# Edits to a nanobody against a STAS/SEC14 domain-containing protein

The binder covers a patch of strands, adjoining loops and one side of a helix on its target, a STAS/SEC14 domain-containing protein from Bacteroidota. It is a nanobody (VHH) of 126 residues, numbered sequentially along the chain rather than by an antibody scheme. All structures, and all judgments of whether an edit strengthens, weakens or preserves binding, are computed rather than measured.

Target sequence: MITKLESLRPDTLVYELSWAIIGAEIASIEPDLKEMEDKYGKVKLLISLNSKGETFDALLEQFILGIKHWNKIDKIAFVGEKKWWKPLIAINNVFTKFDEKYFDLDEFDAAWEWLGES

Starting binder sequence: DVQLVESGGGLVQAGGSLRVSCAASGRTSSTYNIGWFRQAPGKEREFVAAINVKLQTVYYADSVKGRFTISRDSAKNTVYLQMNSLKPEDTAVYYCAAKRSPDVSDYNIPSKYDYWGQGTQVTVSS

The two are predicted to dock like this:
């Protein structure tokens, strides 16, 4: 499930990922990506990972596979409990055109700082 | 510990506006949510609005969407609730609360909030 959260940062989209993700949910966020691309020329994302009994690796892989073709994504920060993360090798094997970085729940300030780097 | 002090309550005519404030002090760096709840006489405390200060996201009860705006002044450690188009049904004591849990999904659950202010009365007359 992809849930859009209302962001106070106008140049950054915020989503929560939970459960399994389906293709219709990926398609539903494309208008948001286009709006950010039109307004700012690039798309920044902060993704909160909320898995109840499923691994974050599966959610991350499904999300990345769904959006990997979107050319104007610049940066994605993933934030979630470190205990749910599997080795990042599976995610690194997905070809992407954007930078991604992973943060623990006590590292939100670092995630926002990294998203703000030009 | 976190201390929360509400201010800005009062009497206002229906259709009017009011801004309530929540000043936070103490160990605020571990707080994920600052939320507004309200309680009318004889009613249970209900969710109004919240801000997740880590995700920088905002949340509203359906009954206040489009009329109320939550915001934050991080320099003053103060959260505001701007209430426009007020109705008699908005009459309540408005409580500010702080949540330390990093769980994103429980922003509207009063029992998940660890610290509470004393409340400020908002009265909307017809």
């Amino acid at each position: 499930m992809i849930t859009k959260l209302e962001s106070l940062r106008p140049d950054t989209l915020v989503y929560e990922l939970s459960w399994a993700i389906i293709g219709a949910e990926i398609a539903s966020i494309e208008p948001d990506l286009k709006e950010m691309e039109d307004k700012y020329g690039k798309v920044k994302l902060l993704i909160s990972l909320n898995s109840k009994g499923e691994t974050f690796d599966a959610l991350l892989e499904q999300f990345i596979l769904g959006i990997k073709h979107w050319n104007k994504i610049d940066k994605i920060a993933f934030v979630g409990e470190k205990k749910w993360w599997k080795p990042l090798i599976a995610i690194n094997n997905v070809f992407t055109k954007f930078d991604e970085k992973y943060f623990d729940l006590d590292e939100f300030d670092a995630a926002w700082e990294w998203l703000g780097e030009s | 510990d976190v201390q929360l002090v509400e201010s800005g309550g009062g009497l206002v005519q229906a259709g009017g506006s009011l801004r309530v404030s929540c000043a936070a002090s103490g160990r605020t760096s571990s707080t994920y949510n600052i939320g507004w709840f309200r309680q009318a006489p004889g009613k249970e405390r209900e969710f109004v609005a919240a801000i997740n200060v880590k995700l920088q996201t905002v949340y509203y009860a359906d009954s206040v969407k489009g009329r109320f705006t939550i915001s934050r002044d991080s320099a003053k450690n103060t959260v505001y609730l701007q209430m426009n188009s007020l109705k008699p049904e908005d009459t309540a004591v408005y409580y500010c609360a702080a949540k330390r849990s990093p769980d994103v999904s429980d922003y509207n659950i009063p029992s998940k909030y660890d610290y509470w202010g004393q409340g400020t009365q908002v009265t909307v007359s017809s």

At the start, the binder's CDR2 lies along the target's Leu5 to Arg9, with backbone hydrogen bonds to Glu6 and Leu8, and also reaches Val14, Ser48, Phe108 and Trp112. CDR1 meets the target's Leu105 and Phe108, and CDR3 its Glu16 and Leu105. Every edit is to the binder, and each design is compared with the working design, the best one so far.

## N33T/T57V

Modeling suggests that the binder gains affinity with N33T/T57V, and this becomes the working design. Position 33 in CDR1 has no lasting target contact before or after. In CDR2, Val57 rests against the target's Leu5, Glu6 and Val14, as threonine did, and binder Leu55 now reaches Val14 too. Replacing a hydroxyl with a methyl plausibly suits this greasy spot, although neither edit is tested alone.

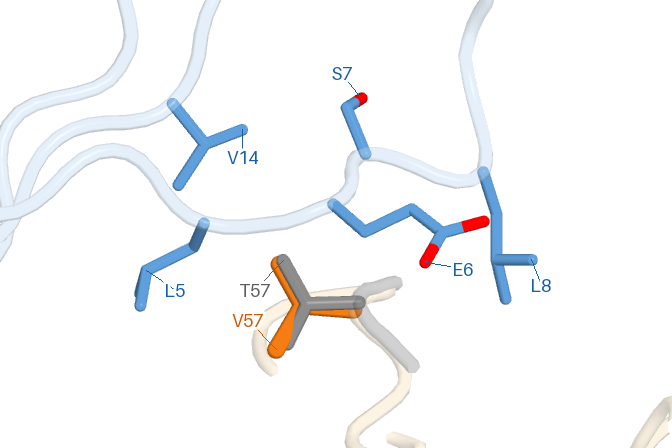
T57V beside target Leu5, Glu6 and Val14, with the old side chain gray, the new one orange and target residues blue. In every panel, a dashed line is a polar contact in that particular model; some don't hold up in repeat predictions, and the text doesn't count them.

## V57K

The V57K variant is predicted to lose much of its affinity and is dropped. It cannot be placed reliably on the target, so its contacts are unknown. A long, charged lysine probably fits poorly where valine lay against the target's Leu5 and Val14.

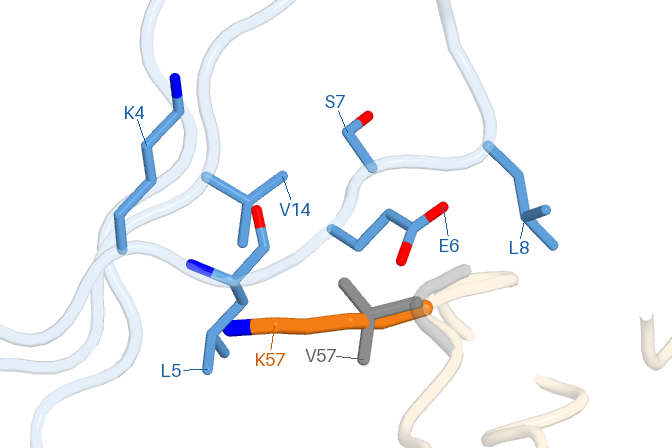
V57K laid onto the earlier design's pose, near target Leu5, Glu6 and Val14.

## V57M/P102T

For V57M/P102T, predicted affinity is sharply down, and the working design stands. No dependable binding geometry emerges. Methionine is nonpolar but may be too long for the space by target Leu5 and Val14. Alternatively, the damage may come from replacing Pro102, which constrains CDR3 and contacts target Leu105.

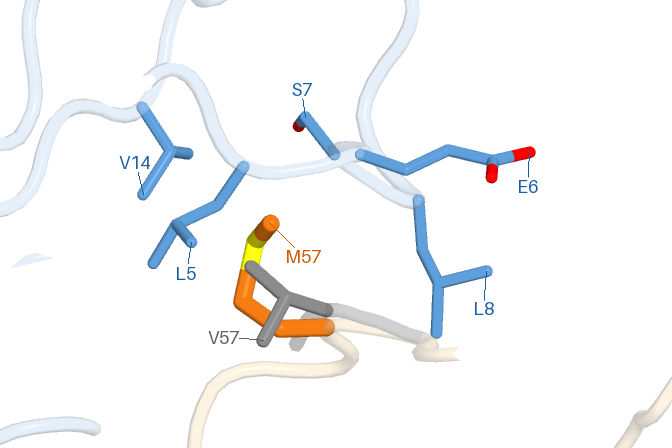
V57M laid onto the earlier design's pose, near target Leu5 and Val14.

## Y32F/L55R/V58N

Computed affinity following Y32F/L55R/V58N decreases greatly, and the edits are discarded. The complex is too uncertain to read. Binder Tyr32 loses the hydroxyl available to bond with the backbone of target Leu105. Arg55 brings charge to where leucine met the target's Val14, Leu46, Ser48 and Phe108, and Asn58 puts a polar group where valine met Glu6 and Leu8. Any of these could be responsible.

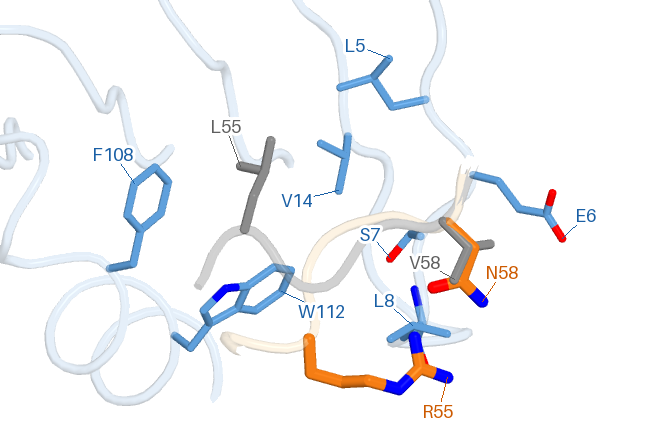
L55R and V58N laid onto the earlier design's pose, near target Glu6, Leu8, Val14 and Phe108.

## S105T

Modeling suggests that the binder retains its affinity with S105T, which is not adopted. Serine at this CDR3 position only grazes the target's Glu16 and Asn50, and threonine similarly grazes Glu16 and Lys52. The extra methyl appears to find little to engage.

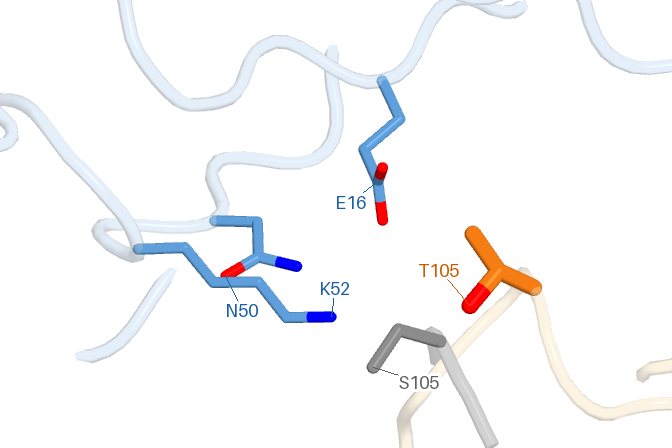
S105T near target Glu16, Asn50 and Lys52.

## V57E/V58F

The V57E/V58F variant is expected to bind far more weakly and is set aside. It settles into no trustworthy position. Glu57 would place a negative charge by the target's nonpolar Leu5 and Val14 and its acidic Glu6. Phe58 adds bulk where the binder's backbone pairs with Glu6, so either edit might disrupt the fit.

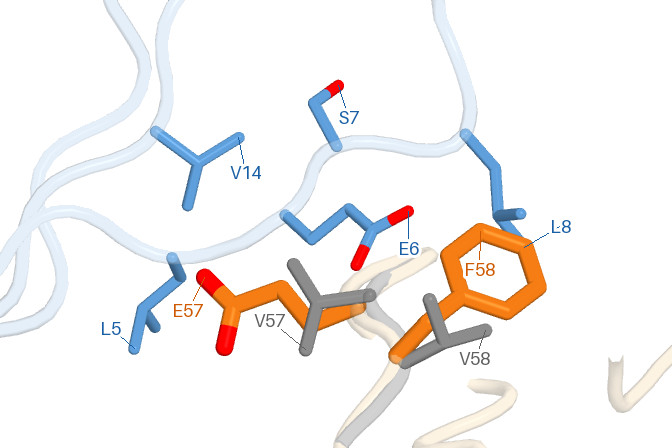
V57E and V58F laid onto the earlier design's pose, near target Leu5, Glu6, Leu8 and Val14.

## S105H

For S105H, predicted affinity is up, and the edit joins the working design. Where serine hardly reached the target, the histidine ring lies against target Thr3. Binder Val104 gains contact with target Leu5, while binder Leu55 loses Val14 and Ser48. The edit itself earns the credit, perhaps because a larger side chain seats CDR3 better on the target's first strand.

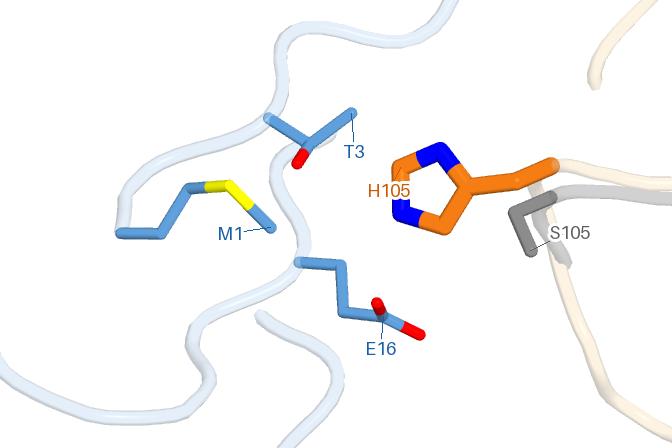
S105H near target Met1, Thr3 and Glu16, with the old binder laid onto the new pose.

## K54M/V58Y

Computed affinity following K54M/V58Y falls steeply, and neither edit is kept. No reliable arrangement is found. In the working design, CDR2's Lys54 leans on target Phe108 and hydrogen-bonds through its backbone to Trp112, while Val58 lies against target Glu6 and Leu8. Removing the charge at 54, enlarging 58, or both may unsettle the loop.

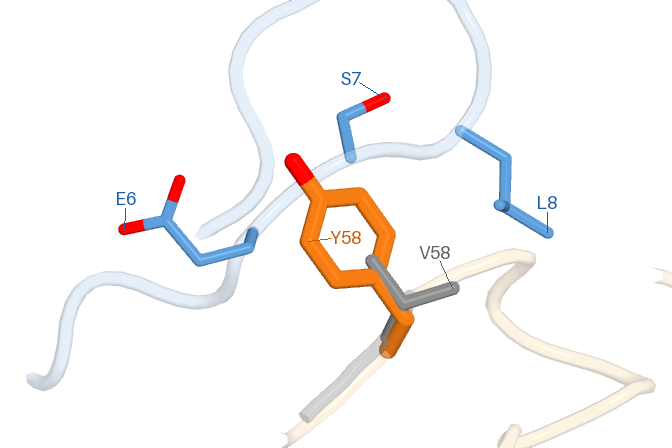
V58Y near target Glu6, Ser7 and Leu8.

## L55M/V57A/Y59L

Modeling suggests that the binder gains affinity with L55M/V57A/Y59L, and all three CDR2 edits enter the working design. Leu55 had been contacting only target Phe108, whereas Met55 spans Leu5, Val14, Leu46, Ser48 and Phe108. Ala57 keeps target Leu5 and Val14 but gives up Glu6. Leu59 sits against target Leu5, which tyrosine merely brushed.

In CDR3, Asp103 gains a hydrogen bond to target Asn50, though it also nears the like-charged Glu16, and the Val104 backbone bonds to Glu16. Binder Gln56 loses its packing against target Leu8, and His105 leaves target Thr3. A flexible methionine beside a small alanine may fill the nonpolar patch better, but the contributions cannot be separated.

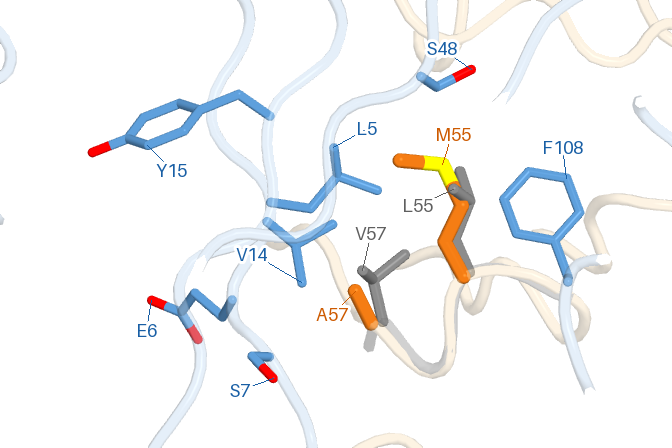
L55M and V57A among target Leu5, Val14, Ser48 and Phe108.

## I51W

The I51W variant is predicted to lose affinity and is not retained. Isoleucine and tryptophan at this CDR2 position both make only marginal contact with target Leu8, so the contacts do not explain the loss.

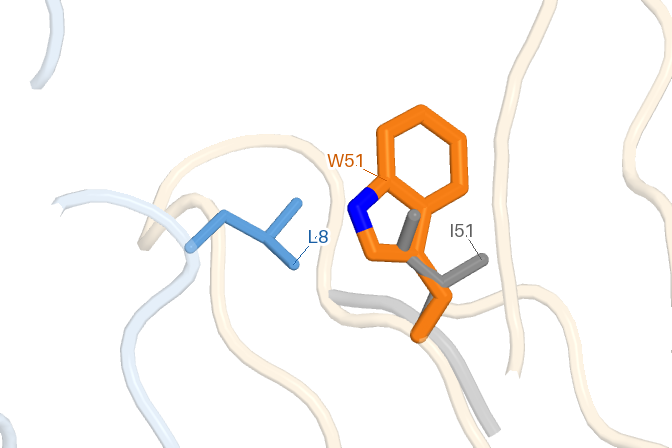
I51W near target Leu8.

## Q56Y/L59S/H105Y

For Q56Y/L59S/H105Y, predicted affinity is flat, and the working design is unchanged. Tyr56 preserves the backbone bond to target Leu8 and the contact with Trp112. It lies against Arg9 instead of hydrogen-bonding to it, and bonds to Asp109. Ser59 largely withdraws from target Leu5, which binder Met55 also loses and binder Tyr107 picks up. Tyr105 keeps histidine's backbone bond to target Glu16 but exchanges Trp19 for Met1 and Lys52. Gains and losses may cancel.

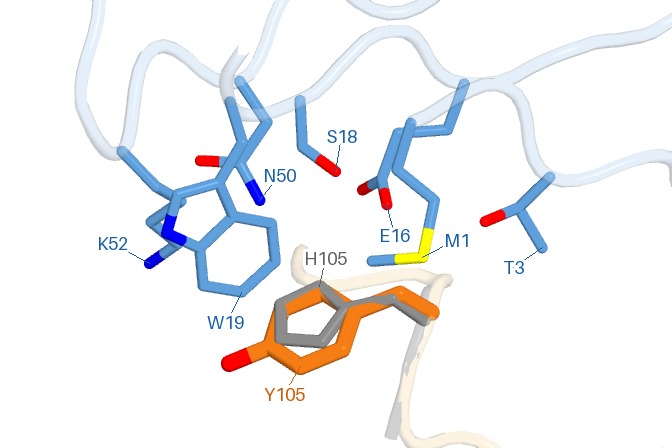
H105Y among target Met1, Glu16, Trp19 and Lys52.

## R100E

Computed affinity following R100E is maintained, and the edit is not taken up. Neither side chain at this CDR3 position has a persistent target contact, which probably explains why reversing the charge matters so little.

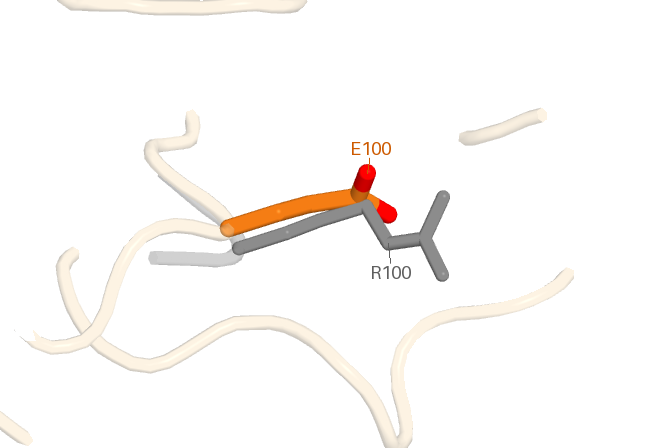
R100E, with no target residue close enough to be drawn.

## Y32I/V58Y

Modeling suggests that the binder loses affinity with Y32I/V58Y, so the pair is dropped. Ile32 gives up tyrosine's contact with target Phe108. Tyr58 keeps the backbone bond to target Glu6 and adds Ser7 to valine's contacts, but binder Gln56 loses its bonds to target Leu8 and Arg9, and Met55 leaves Val14.

New contacts, from binder Met55 to Trp112, Gln56 to Asp109 and Tyr107 to Thr3, apparently fail to compensate. The large ring at 58 may displace CDR2, although it is not tested alone.

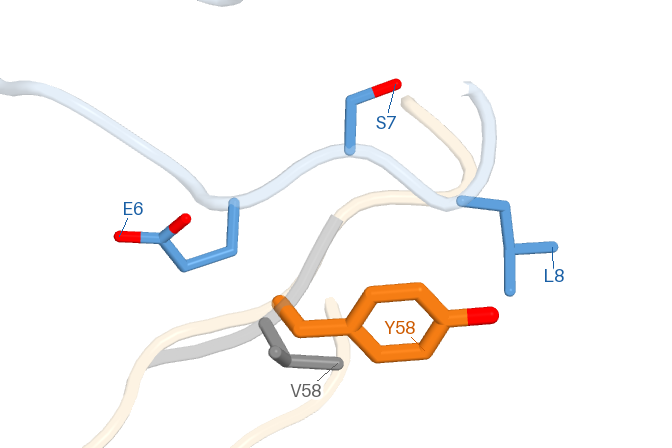
V58Y alongside target Glu6, Ser7 and Leu8.

## Y32F/D103T/V104P

The Y32F/D103T/V104P variant is expected to lose affinity and is not carried forward. Phe32 fails to hold target Phe108. Thr103 touches target Leu105 and avoids aspartate's repulsion from Glu16, but forfeits the hydrogen bond to Asn50 and a salt bridge with Lys52. Pro104 keeps target Leu5 and Glu16 but loses Thr3 and the backbone bond to Glu16, as expected of a residue without an amide hydrogen.

Binder Lys54 gains a salt bridge with target Asp109, and His105 meets Asn50. The polar bonds lost in CDR3 may outweigh these additions.

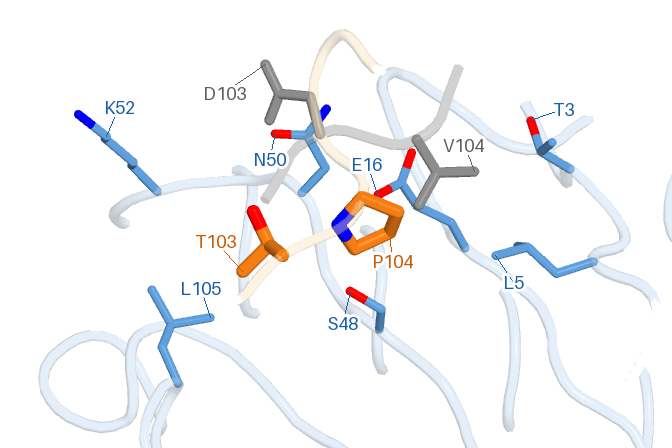
D103T and V104P near target Leu5, Glu16, Asn50, Lys52 and Leu105.

## Y32P/Q56L

For Y32P/Q56L, predicted affinity is about level, and the working design stays. Pro32 has no stable contact in place of tyrosine's with target Phe108. Leu56 loses the hydrogen bond to target Arg9 but keeps the backbone bond to Leu8 and the contact with Trp112. Both lost interactions seem dispensable, unless the new residues compensate in some unseen way.

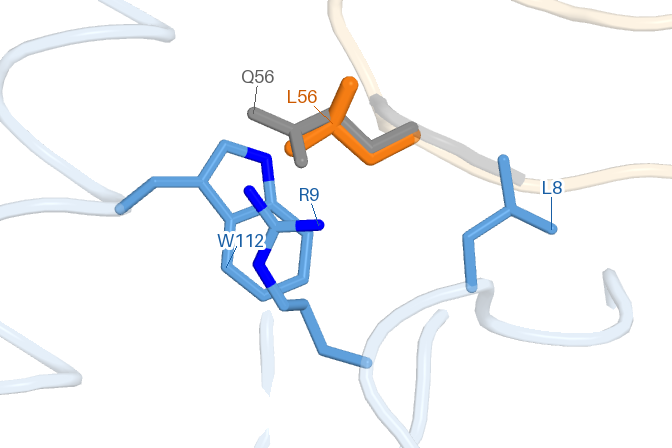
Q56L near target Leu8, Arg9 and Trp112.

## V58L/L59G/D103R

Computed affinity following V58L/L59G/D103R drops substantially, and the edits are rejected. The binder's placement becomes uncertain. Leu58 lengthens the side chain by target Glu6 and Leu8, and Gly59 removes the one that met target Leu5. Arg103 might attract target Glu16, but would face Lys52 with a like charge. The cause cannot be assigned.

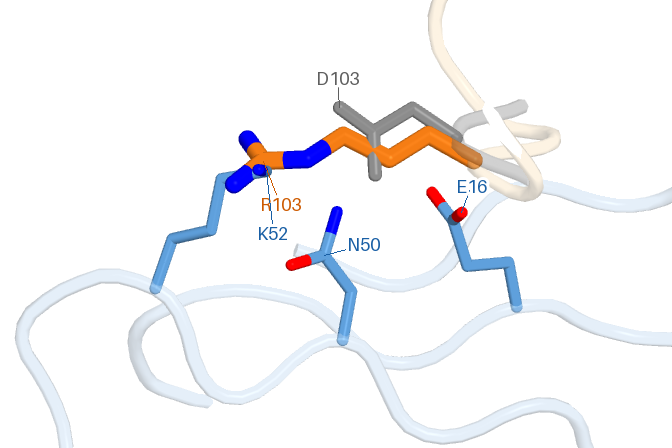
D103R laid onto the earlier design's pose, near target Glu16, Asn50 and Lys52.

## Y32Q/M55I

Modeling suggests that the binder loses much of its affinity with Y32Q/M55I, which is also discarded. No convincing complex results. Gln32 removes the ring beside target Phe108, and the shorter, branched Ile55 may not reproduce methionine's reach across target Leu5, Val14 and Leu46. The earlier tolerance of proline at 32 points toward position 55, without proving it.

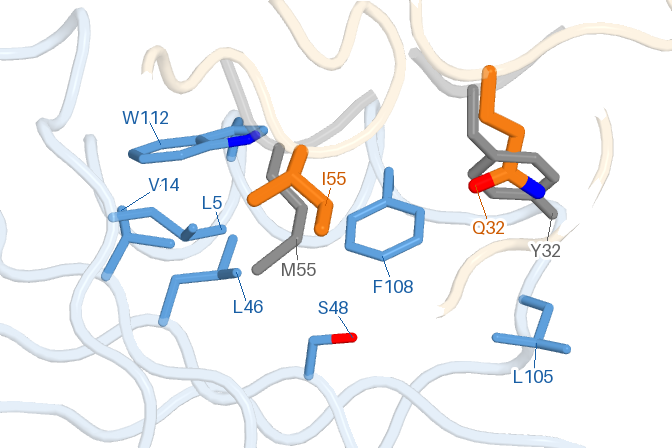
Y32Q and M55I near target Val14, Leu46, Leu105 and Phe108.

## N52H

The N52H variant is predicted to keep its affinity and does not replace the working design. Asparagine at this CDR2 position skims target Leu5, and histidine skims both Leu5 and Phe108, apparently too lightly to matter.

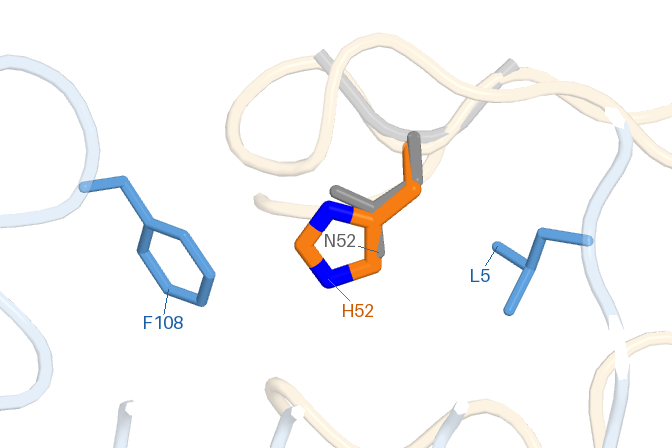
N52H near target Leu5 and Phe108.

## The final design and what the target favors

The best design overall is the one reached with L55M/V57A/Y59L, which differs from the start by N33T/L55M/V57A/Y59L/S105H. It is predicted to bind far better than the starting binder, with a confidently modeled interface.

Final binder sequence: DVQLVESGGGLVQAGGSLRVSCAASGRTSSTYTIGWFRQAPGKEREFVAAINVKMQAVLYADSVKGRFTISRDSAKNTVYLQMNSLKPEDTAVYYCAAKRSPDVHDYNIPSKYDYWGQGTQVTVSS

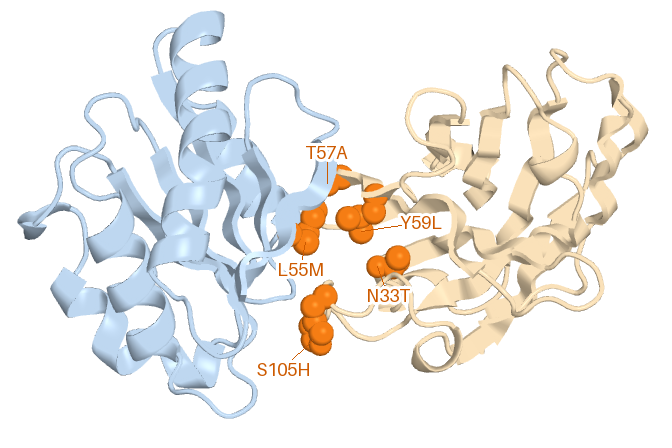
The whole final complex, with the target pale blue, the binder pale orange and side chains that differ from the start as orange spheres.

The predictions favor a CDR2 that pairs its backbone with the target, binder position 56 with Leu8 and 58 with Glu6, while covering the nonpolar patch around target Leu5, Val14, Leu46 and Phe108. That patch appears to suit a flexible nonpolar side chain such as methionine at binder position 55 and a small nonpolar one such as alanine or valine at 57, with leucine at 59 alongside. Position 58 is best left as valine, since every design that replaces it fares worse, though always with other edits present. Binder Lys54 rests on target Phe108, and position 56 appears to accept varied side chains against Trp112.

In CDR3, the predictions favor Asp103 toward target Asn50 and Lys52, a nonpolar residue at 104 whose backbone can bond to target Glu16, and a ring such as histidine at 105. Binder positions 52 and 100 offer little in the edits tried. The choices to avoid are long or charged side chains at 57 and tryptophan at 51 and, on the weaker evidence of combined edits, arginine or isoleucine at 55, bulk at 58, loss of the negative charge at 103 and proline at 104.